The surface our binder covers belongs to a tail chaperonin from Bacillaceae. It takes in an exposed strand edge, a neighbouring helix with both nonpolar and charged side chains, and a patch formed by loops and the N-terminal segment. The binder, a 67-residue miniprotein, meets it with four helices and a short strand.

Here is the target: MLIDPNLLDDKVKELPIEFETYEEEVDFKEQLRIWHEKHGHIFMQEISDVLFFFRALSKEELKIAQEVYNDDYERTEYICKTCVIEPIIEDYSLDIFAGVPEILCLSILEESGYTKAQKVKIMIARWEKYMEETENQLPLIIKEAFQDIPLSEIESWTMAKTAEYYVKAKWLLENIRGLKLLSEEEVQQ

And here is the starting binder: RRFDAKAWLDSLTDAGLEAMGLDEALAALKRQEFYSAFFDEYFSDDDLDEDGRMEFDLDQIDAVDAQ

The predicted pose of the binder on its target:
């Protein structure tokens, strides 16, 4: 069920003034002190005008992340759920849009002081997922056929121009011989 | 300054909104509005790094009191 943002705003405006509970009256400075005492250093990451507050990932938690979770998405969810203090997200793979958990995970790892090798591995996995979509492959296919065009220029084209040149690139690569353009080329024996 | 409720809802899927429930979504929006207003009053975009991040330590917490 989709919540209408305008209806949500109207509902907030209708809340009674005495809706000032203990949680609503929490001094943010005191909240930061409480979090700091419990978790140590507190970090904030802004993503799309939403503030995410998190703590560092411990070495024990990193070991769990690496040994228990072989899937990159499950590992990302574990790290986020373990370290993010606010807002509370129950299922990072379903309840929040893609990209947000990956940004949070990278921020957590960087602020926790872990090696560049781990950060690079997570970034590579994100780009590998991005490249699984055919639309994201098109500029590279065009570049292979038309090597004189800079890749940055190809990536700046409208979708209409990209589609035109992809069709031309595919014809050239396939009919000049020897190249299959499917990303899932099978090894033939 | 009003918190941009559209930005919060745009970060959640339909499944996430349904799992959270209307009352919890309203409470989360109110907390975000409070945090955002506090940030705008005592900090600025200059306090964020190039990735939109900031660290809070005890010295910064104490500096807020001095303002």
């Amino acid at each position: 069920m989709l919540i209408d943002p305008n209806l949500l705003d109207d509902k907030v405006k209708e809340l009674p003034i005495e809706f000032e509970t203990y949680e609503e009256e929490v001094d943010f400075k005191e909240q930061l002190r409480i979090w700091h005492e419990k978790h140590g250093h507190i970090f904030m990451q802004e993503i799309s005008d939403v503030l995410f507050f998190f703590r560092a990932l411990s070495k024990e938690e990193l070991k769990i992340a690496q040994e228990v979770y072989n899937d990159d998405y499950e590992r990302t969810e574990y790290i986020c759920k373990t370290c993010v203090i606010e807002p509370i997200i129950e299922d990072y793979s379903l309840d929040i849009f893609a990209g947000v958990p990956e940004i949070l995970c990278l921020s957590i790892l960087e602020e926790s002081g872990y090696t560049k090798a781990q950060k690079v591995k997570i970034m590579i996995a994100r780009w590998e997922k991005y490249m699984e979509e055919t639309e994201n492959q098109l500029p590279l296919i065009i570049k292979e056929a038309f090597q004189d065009i800079p890749l940055s220029e190809i990536e700046s084209w409208t979708m209409a121009k990209t589609a035109e040149y992809y069709v031309k690139a595919k014809w050239l690569l396939e009919n000049i011989r020897g190249l299959k353009l499917l990303s899932e080329e099978e090894v033939q024996q | 300054r009003r918190f941009d409720a559209k930005a919060w809802l745009d970060s959640l899927t339909d499944a996430g909104l349904e799992a959270m429930g209307l009352d919890e979504a309203l409470a989360a929006l109110k907390r975000q509005e409070f945090y955002s207003a506090f940030f705008d009053e005592y900090f600025s975009d200059d306090d964020l790094d190039e990735d939109g991040r900031m660290e809070f330590d005890l010295d910064q917490i104490d500096a807020v009191d001095a303002q």

Every structure we discuss is predicted, and every effect on binding is computed from those models rather than measured. Each step makes one or more swaps in the best design so far, which we call the template.

We begin with Phe56→Ile, a variant predicted to bind the target far more avidly than the template. In the loop after the binder's strand, phenylalanine lies against target Leu32, Ile42, Met44 and Phe53. Isoleucine gives up Phe53 but keeps the rest, including the backbone pairing with Ile42, and adds packing and a backbone hydrogen bond to target His36. Perhaps the smaller, branched side chain lets the loop settle closer to the target's helix. We carry Ile56 forward.

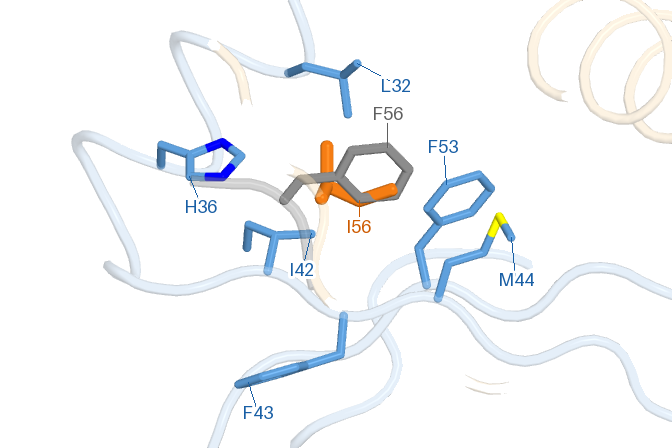
Phe56→Ile, with the old side chain gray, the new one orange, and target Leu32, His36, Ile42, Phe43, Met44 and Phe53 blue. Each close-up shows one of several predicted models, with close polar atoms joined by dashes; the text goes by what most predictions agree on, which may be fewer bonds.

The variant with Gly16→Asp, Ala28→Phe and Glu41→Lys is expected to show stronger binding than the template. Neither the glycine nor the alanine has a steady partner. Now Asp16 hydrogen-bonds to the backbone of target Asp95 and Ile96, despite the nearby negative charge, and the binder's Phe28 nestles against target Val50, Pro87 and Phe97. Lys41 turns a repulsion with target Glu25 into a salt bridge. Each change is plausible chemistry, but they arrive together and the pose shifts, so we cannot divide the credit. All three join the template.

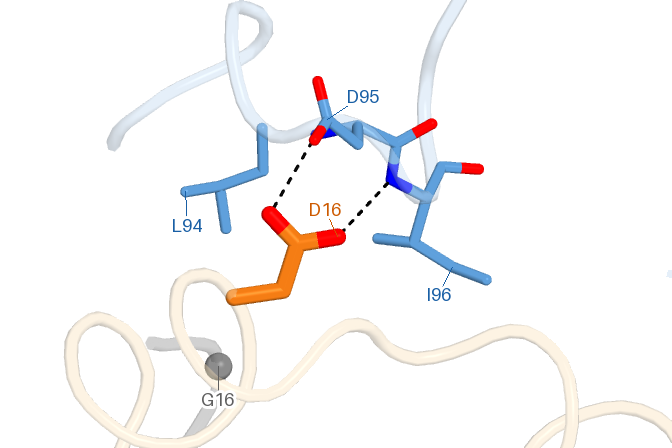
Gly16→Asp beside target Leu94, Asp95 and Ile96.

Following Trp8→Phe, Lys30→Gly and Gly52→Asn, the modelled complex shows severely impaired binding, and the binder cannot be placed reliably. In the template, Trp8 touches target Ile96, Lys30 grazes Leu15, and Gly52 pairs with the backbone of Glu46. Glycine might destabilize the binder's third helix, or asparagine might crowd the strand pairing, but the cause stays open.

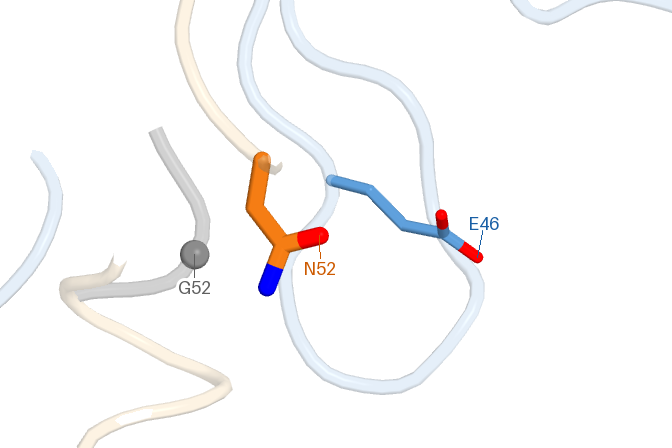
Gly52→Asn beside target Glu46.

As for Met54→Arg, this binder is predicted to hold the target more loosely. Both residues, on the binder's strand, pair with the backbone of target Met44 and pack against it. The losses are remote, including the contact of binder Phe28 with target Phe97. A charge may be unwelcome beside a nonpolar methionine, though the local contacts do not explain the result. Met54 stays.

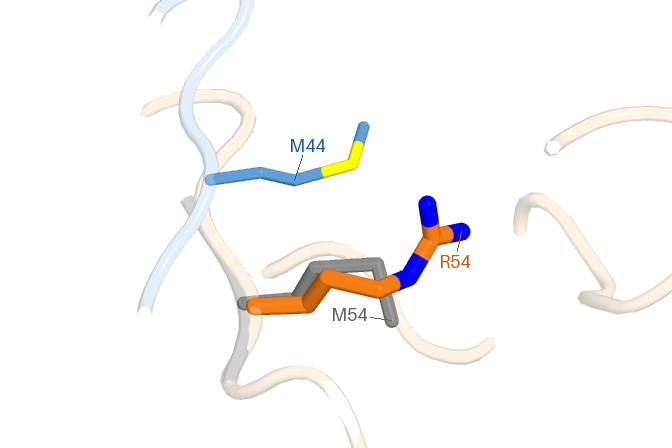
Met54→Arg beside target Met44.

The variant carrying Met20→Glu, Lys41→Ala and Glu55→Met is predicted to bind less avidly than the template. Position 20 loses its packing against target Leu94 and Phe97, and position 41 its salt bridge to target Glu25. Met55 still rests on target His41 and Phe43, but without the hydrogen bond to the histidine. Any of these losses could matter, and we keep none of the swaps.

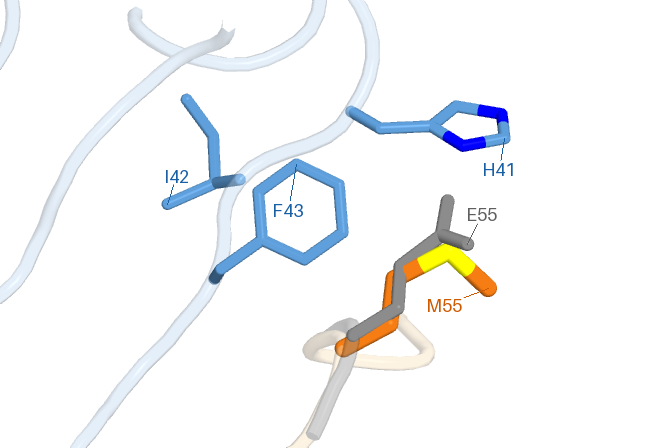
Glu55→Met with target His41, Ile42 and Phe43.

The Leu26→Ile variant is expected to bind on par with the template. From the binder's third helix, leucine reaches target Leu8 and Lys11, while isoleucine reaches only Lys11. That contact with Leu8 seems to contribute little, and the template keeps its leucine.

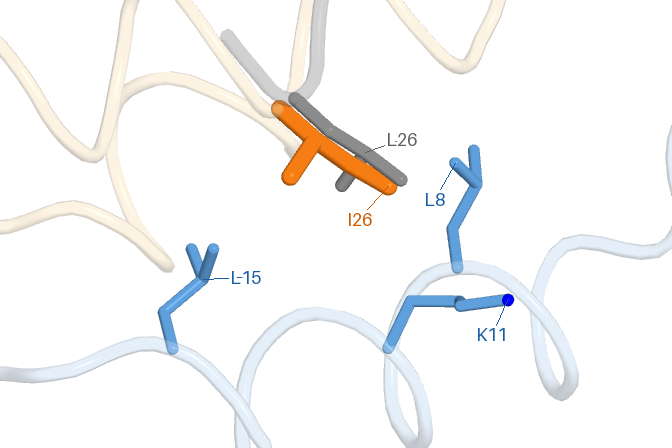
Leu26→Ile with target Leu8, Lys11 and Leu15.

Following Arg1→Ser, Leu26→Ile and Asp51→Asn, predicted binding is essentially unchanged. Position 1 has no steady partner either way, and this time Ile26 touches both target Leu8 and Lys11. Asn51, in the loop before the strand, keeps the backbone hydrogen bond to target Gln45 and removes a negative charge near Glu110. Elsewhere, binder Asp62 loses its salt bridge to target Arg33. These effects may be small or may cancel, and the template stands.

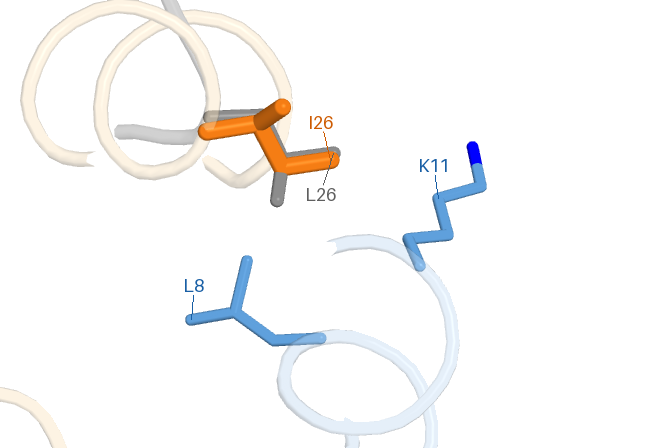
Leu26→Ile with target Leu8 and Lys11.

Turning to Asp16→Gln, we expect a looser grip on the target. Aspartate, in the second helix, hydrogen-bonds to the backbone of target Asp95 and Ile96, whereas glutamine merely brushes those residues. Removing a like charge sounds attractive, but the short carboxylate's fit to that backbone appears to outweigh the repulsion. We retain Asp16.

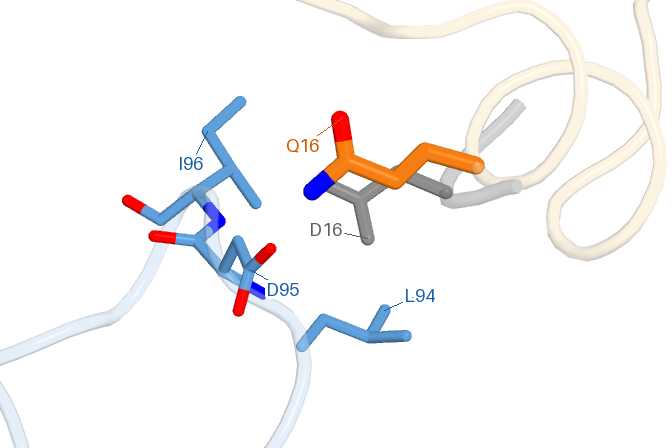
Asp16→Gln beside target Leu94, Asp95 and Ile96.

The Leu58→Lys variant is predicted to bind far less avidly than the template, and it yields no trustworthy arrangement of the complex. Leucine, in the fourth helix, sits against target Leu32, Arg33 and His36. Lysine would presumably bring a positive charge into that packed site, right beside an arginine. Leu58 stays.

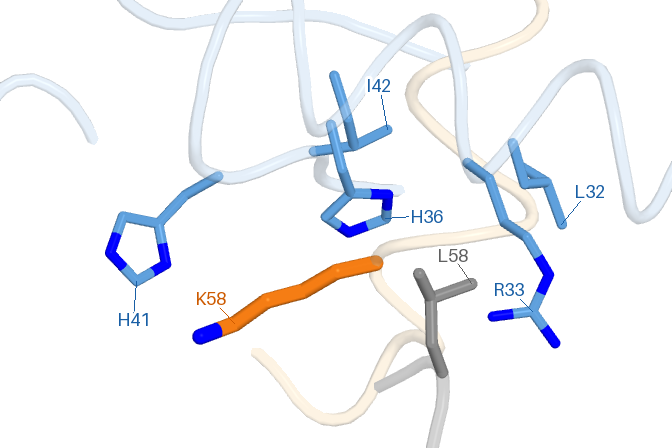
Leu58→Lys laid onto the template's pose, with target Leu32, Arg33, His36, His41 and Ile42.

The Glu55→Gln variant is expected to show much weaker binding than the template, with no dependable pose to inspect. On the binder's strand, glutamate hydrogen-bonds to target His41 and lies against it and Phe43. Its charge may matter to the histidine. Yet methionine here, in company with other swaps, still allows a bound model, so the contacts do not explain the size of this drop. We keep Glu55.

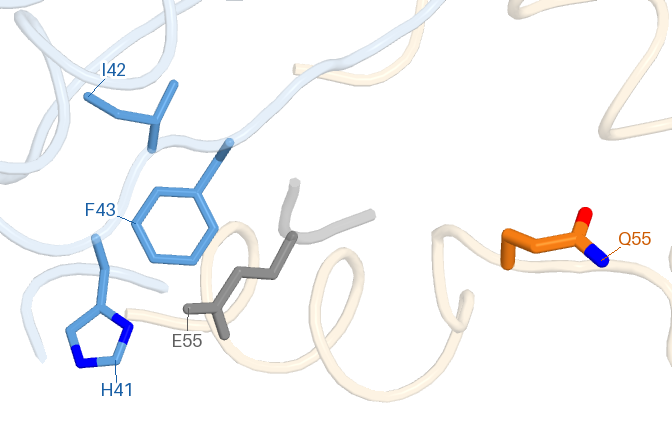
Glu55→Gln laid onto the template's pose, with target His41, Ile42 and Phe43.

Following Leu9→Phe, Leu26→Val and Asp65→Asn, computed binding stays about the same. Position 9, in the first helix, lets go of target Leu8 and Val12, and position 26 lets go of target Leu8 and Lys11. Asn65 trades a salt bridge with target Lys29 for a hydrogen bond, while shedding a repulsion with Glu25. This suggests that the target's N-terminal helix is a secondary contact, unless the asparagine compensates. The template is unchanged.

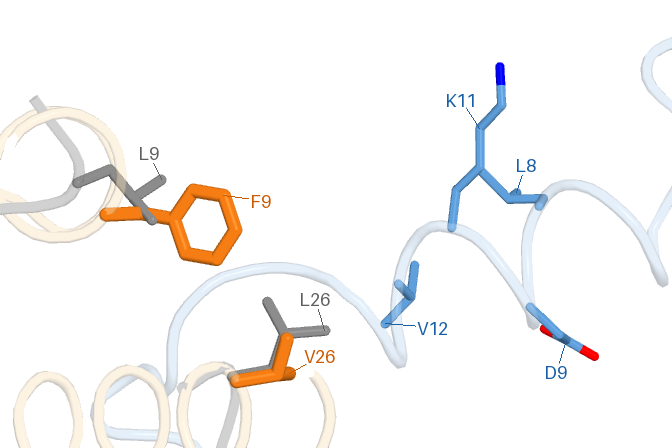
Leu26→Val and Leu9→Phe with target Leu8, Asp9, Lys11 and Val12.

As for Arg2→Thr, the binder is predicted to bind more loosely. Neither residue, near the binder's N-terminus, touches the target steadily. Binder Arg1 gains a salt bridge to target Glu46, and binder Leu26 slips off target Leu8. These contacts offer no clear explanation, and Arg2 remains.

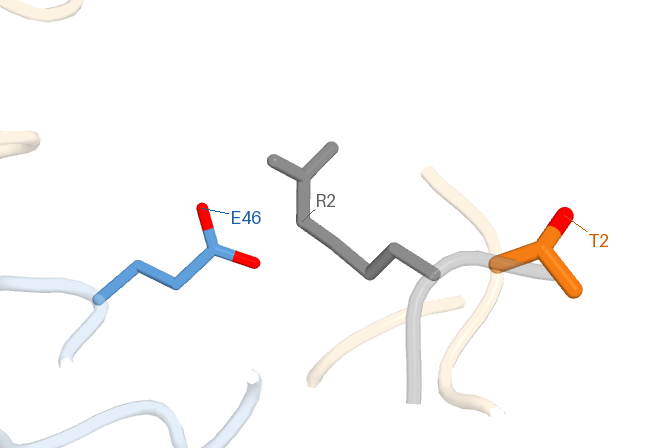
Arg2→Thr with target Glu46.

The Arg53→Met variant is predicted to bind about as well as the template. From the strand, arginine makes salt bridges to target Glu110 and Glu111 and a hydrogen bond to Ser107. Methionine forfeits these but still packs against target Gln45, Phe54 and Glu111. Packing by a long side chain may therefore be enough here, although new contacts elsewhere could offset the loss. The template keeps Arg53.

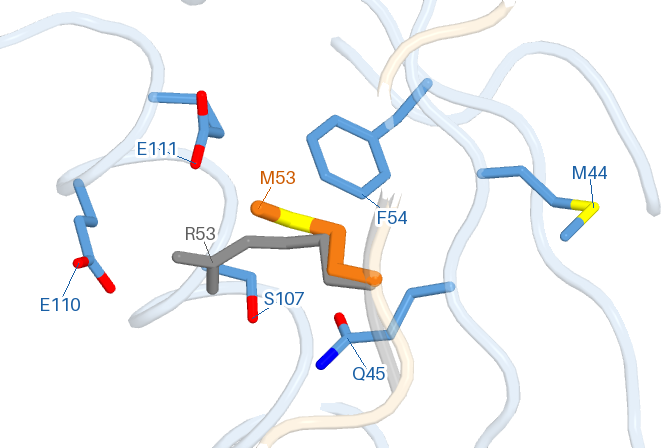
Arg53→Met with target Gln45, Phe54, Ser107, Glu110 and Glu111.

With Tyr35→His, Ala37→Glu and Asp51→Glu, binding is expected to be on par with the template. In the third helix, His35 keeps the tyrosine's contacts with target Phe28, Leu51, Phe53 and Glu86, and adds a hydrogen bond to Glu86. Glu37 touches target Phe19 as well as Glu18, and Glu51 preserves the backbone bond to target Gln45. The added contacts bring no evident net gain, so we leave these swaps behind.

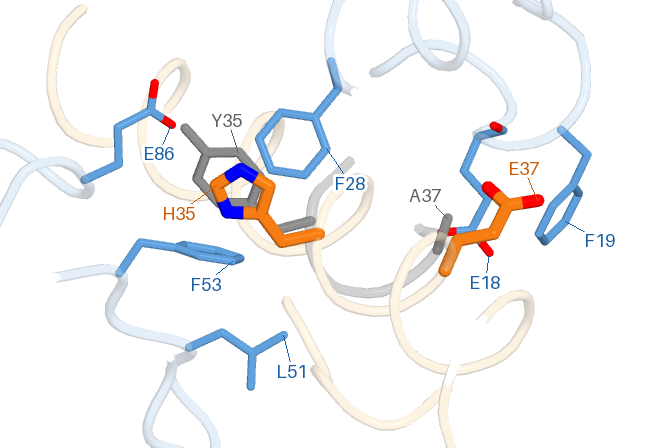
Tyr35→His and Ala37→Glu with target Glu18, Phe19, Phe28, Leu51, Phe53 and Glu86.

Following Met20→Ile, Ala37→Lys and Ile61→Glu, predicted binding is badly impaired, and the binder's position becomes uncertain. In the template, Met20 covers target Leu94 and Phe97, Ala37 meets Glu18, and Ile61 leans on Lys29. The new charges look complementary to those partners, but might disturb close packing, as might a branched residue at position 20. We cannot single out a cause, and the template stands.

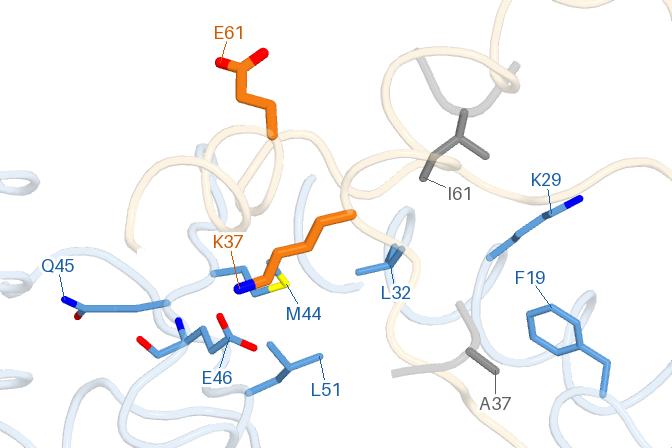
Ile61→Glu and Ala37→Lys laid onto the template's pose, with target residues including Phe19, Lys29, Leu32 and Met44.

Taking Leu17→Val, Phe34→Tyr and Ile56→Tyr together, we expect a far looser hold, and no convincing complex emerges. In the template, Leu17 touches target Ile3, and Phe34 fits among target Phe19, Glu24, Glu25 and Phe28. Tyr56 would return an aromatic ring to the site by target Leu32 and Met44, where isoleucine is favored over phenylalanine. That makes it a reasonable suspect, though the shorter valine or the hydroxyl at position 34 could also contribute. None is adopted.

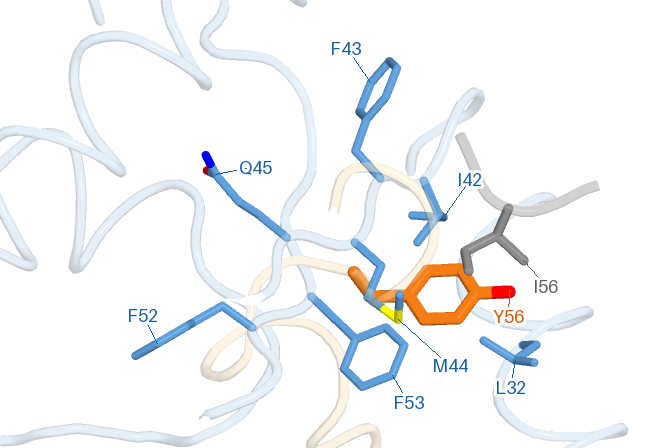
Ile56→Tyr laid onto the template's pose, with target residues including Leu32, Ile42, Met44 and Phe53.

The best design of the series thus carries Phe56→Ile, Gly16→Asp, Ala28→Phe and Glu41→Lys. Its interface is modelled with confidence, and it is predicted to bind far better than the starting binder.

Here is its sequence: RRFDAKAWLDSLTDADLEAMGLDEALAFLKRQEFYSAFFDKYFSDDDLDEDGRMEIDLDQIDAVDAQ

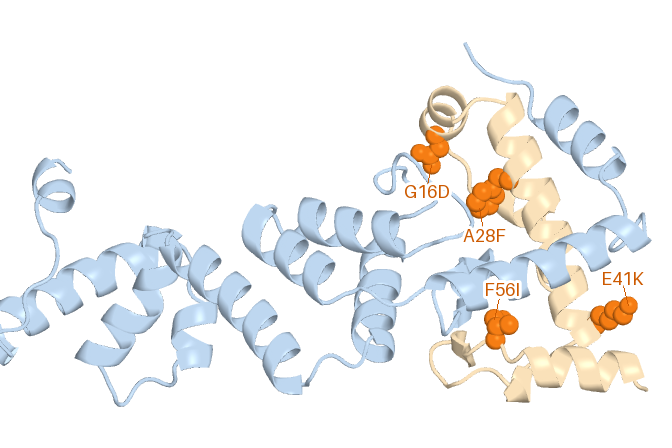
The whole final complex, with the target pale blue, the binder pale orange, and side chains that differ from the start as orange spheres.

So what does this target want? The predictions favor a binder whose backbone, at positions 52, 54 and 56, pairs with the target's exposed edge. Around that pairing they favor methionine over arginine at 54, glutamate at 55 beside target His41, a compact aliphatic residue at 56, and nonpolar leucine at 58 against the target's helix.

The favored design also gathers its aromatic Phe34, Tyr35 and Phe38 around target Phe28. It benefits, as a set, from a short aspartate at 16 against the target's loop backbone, an aromatic ring at 28 near target Phe97, and a positive charge at 41 facing target Glu25. Binder positions 9, 26, 51, 53 and 65 appear more forgiving, and histidine seems acceptable at 35.

What the predictions discourage is a positive charge at 54 or 58, a bulky aromatic ring at 56, and glutamine in place of the carboxylate at 16 or 55, however conservative that swap looks.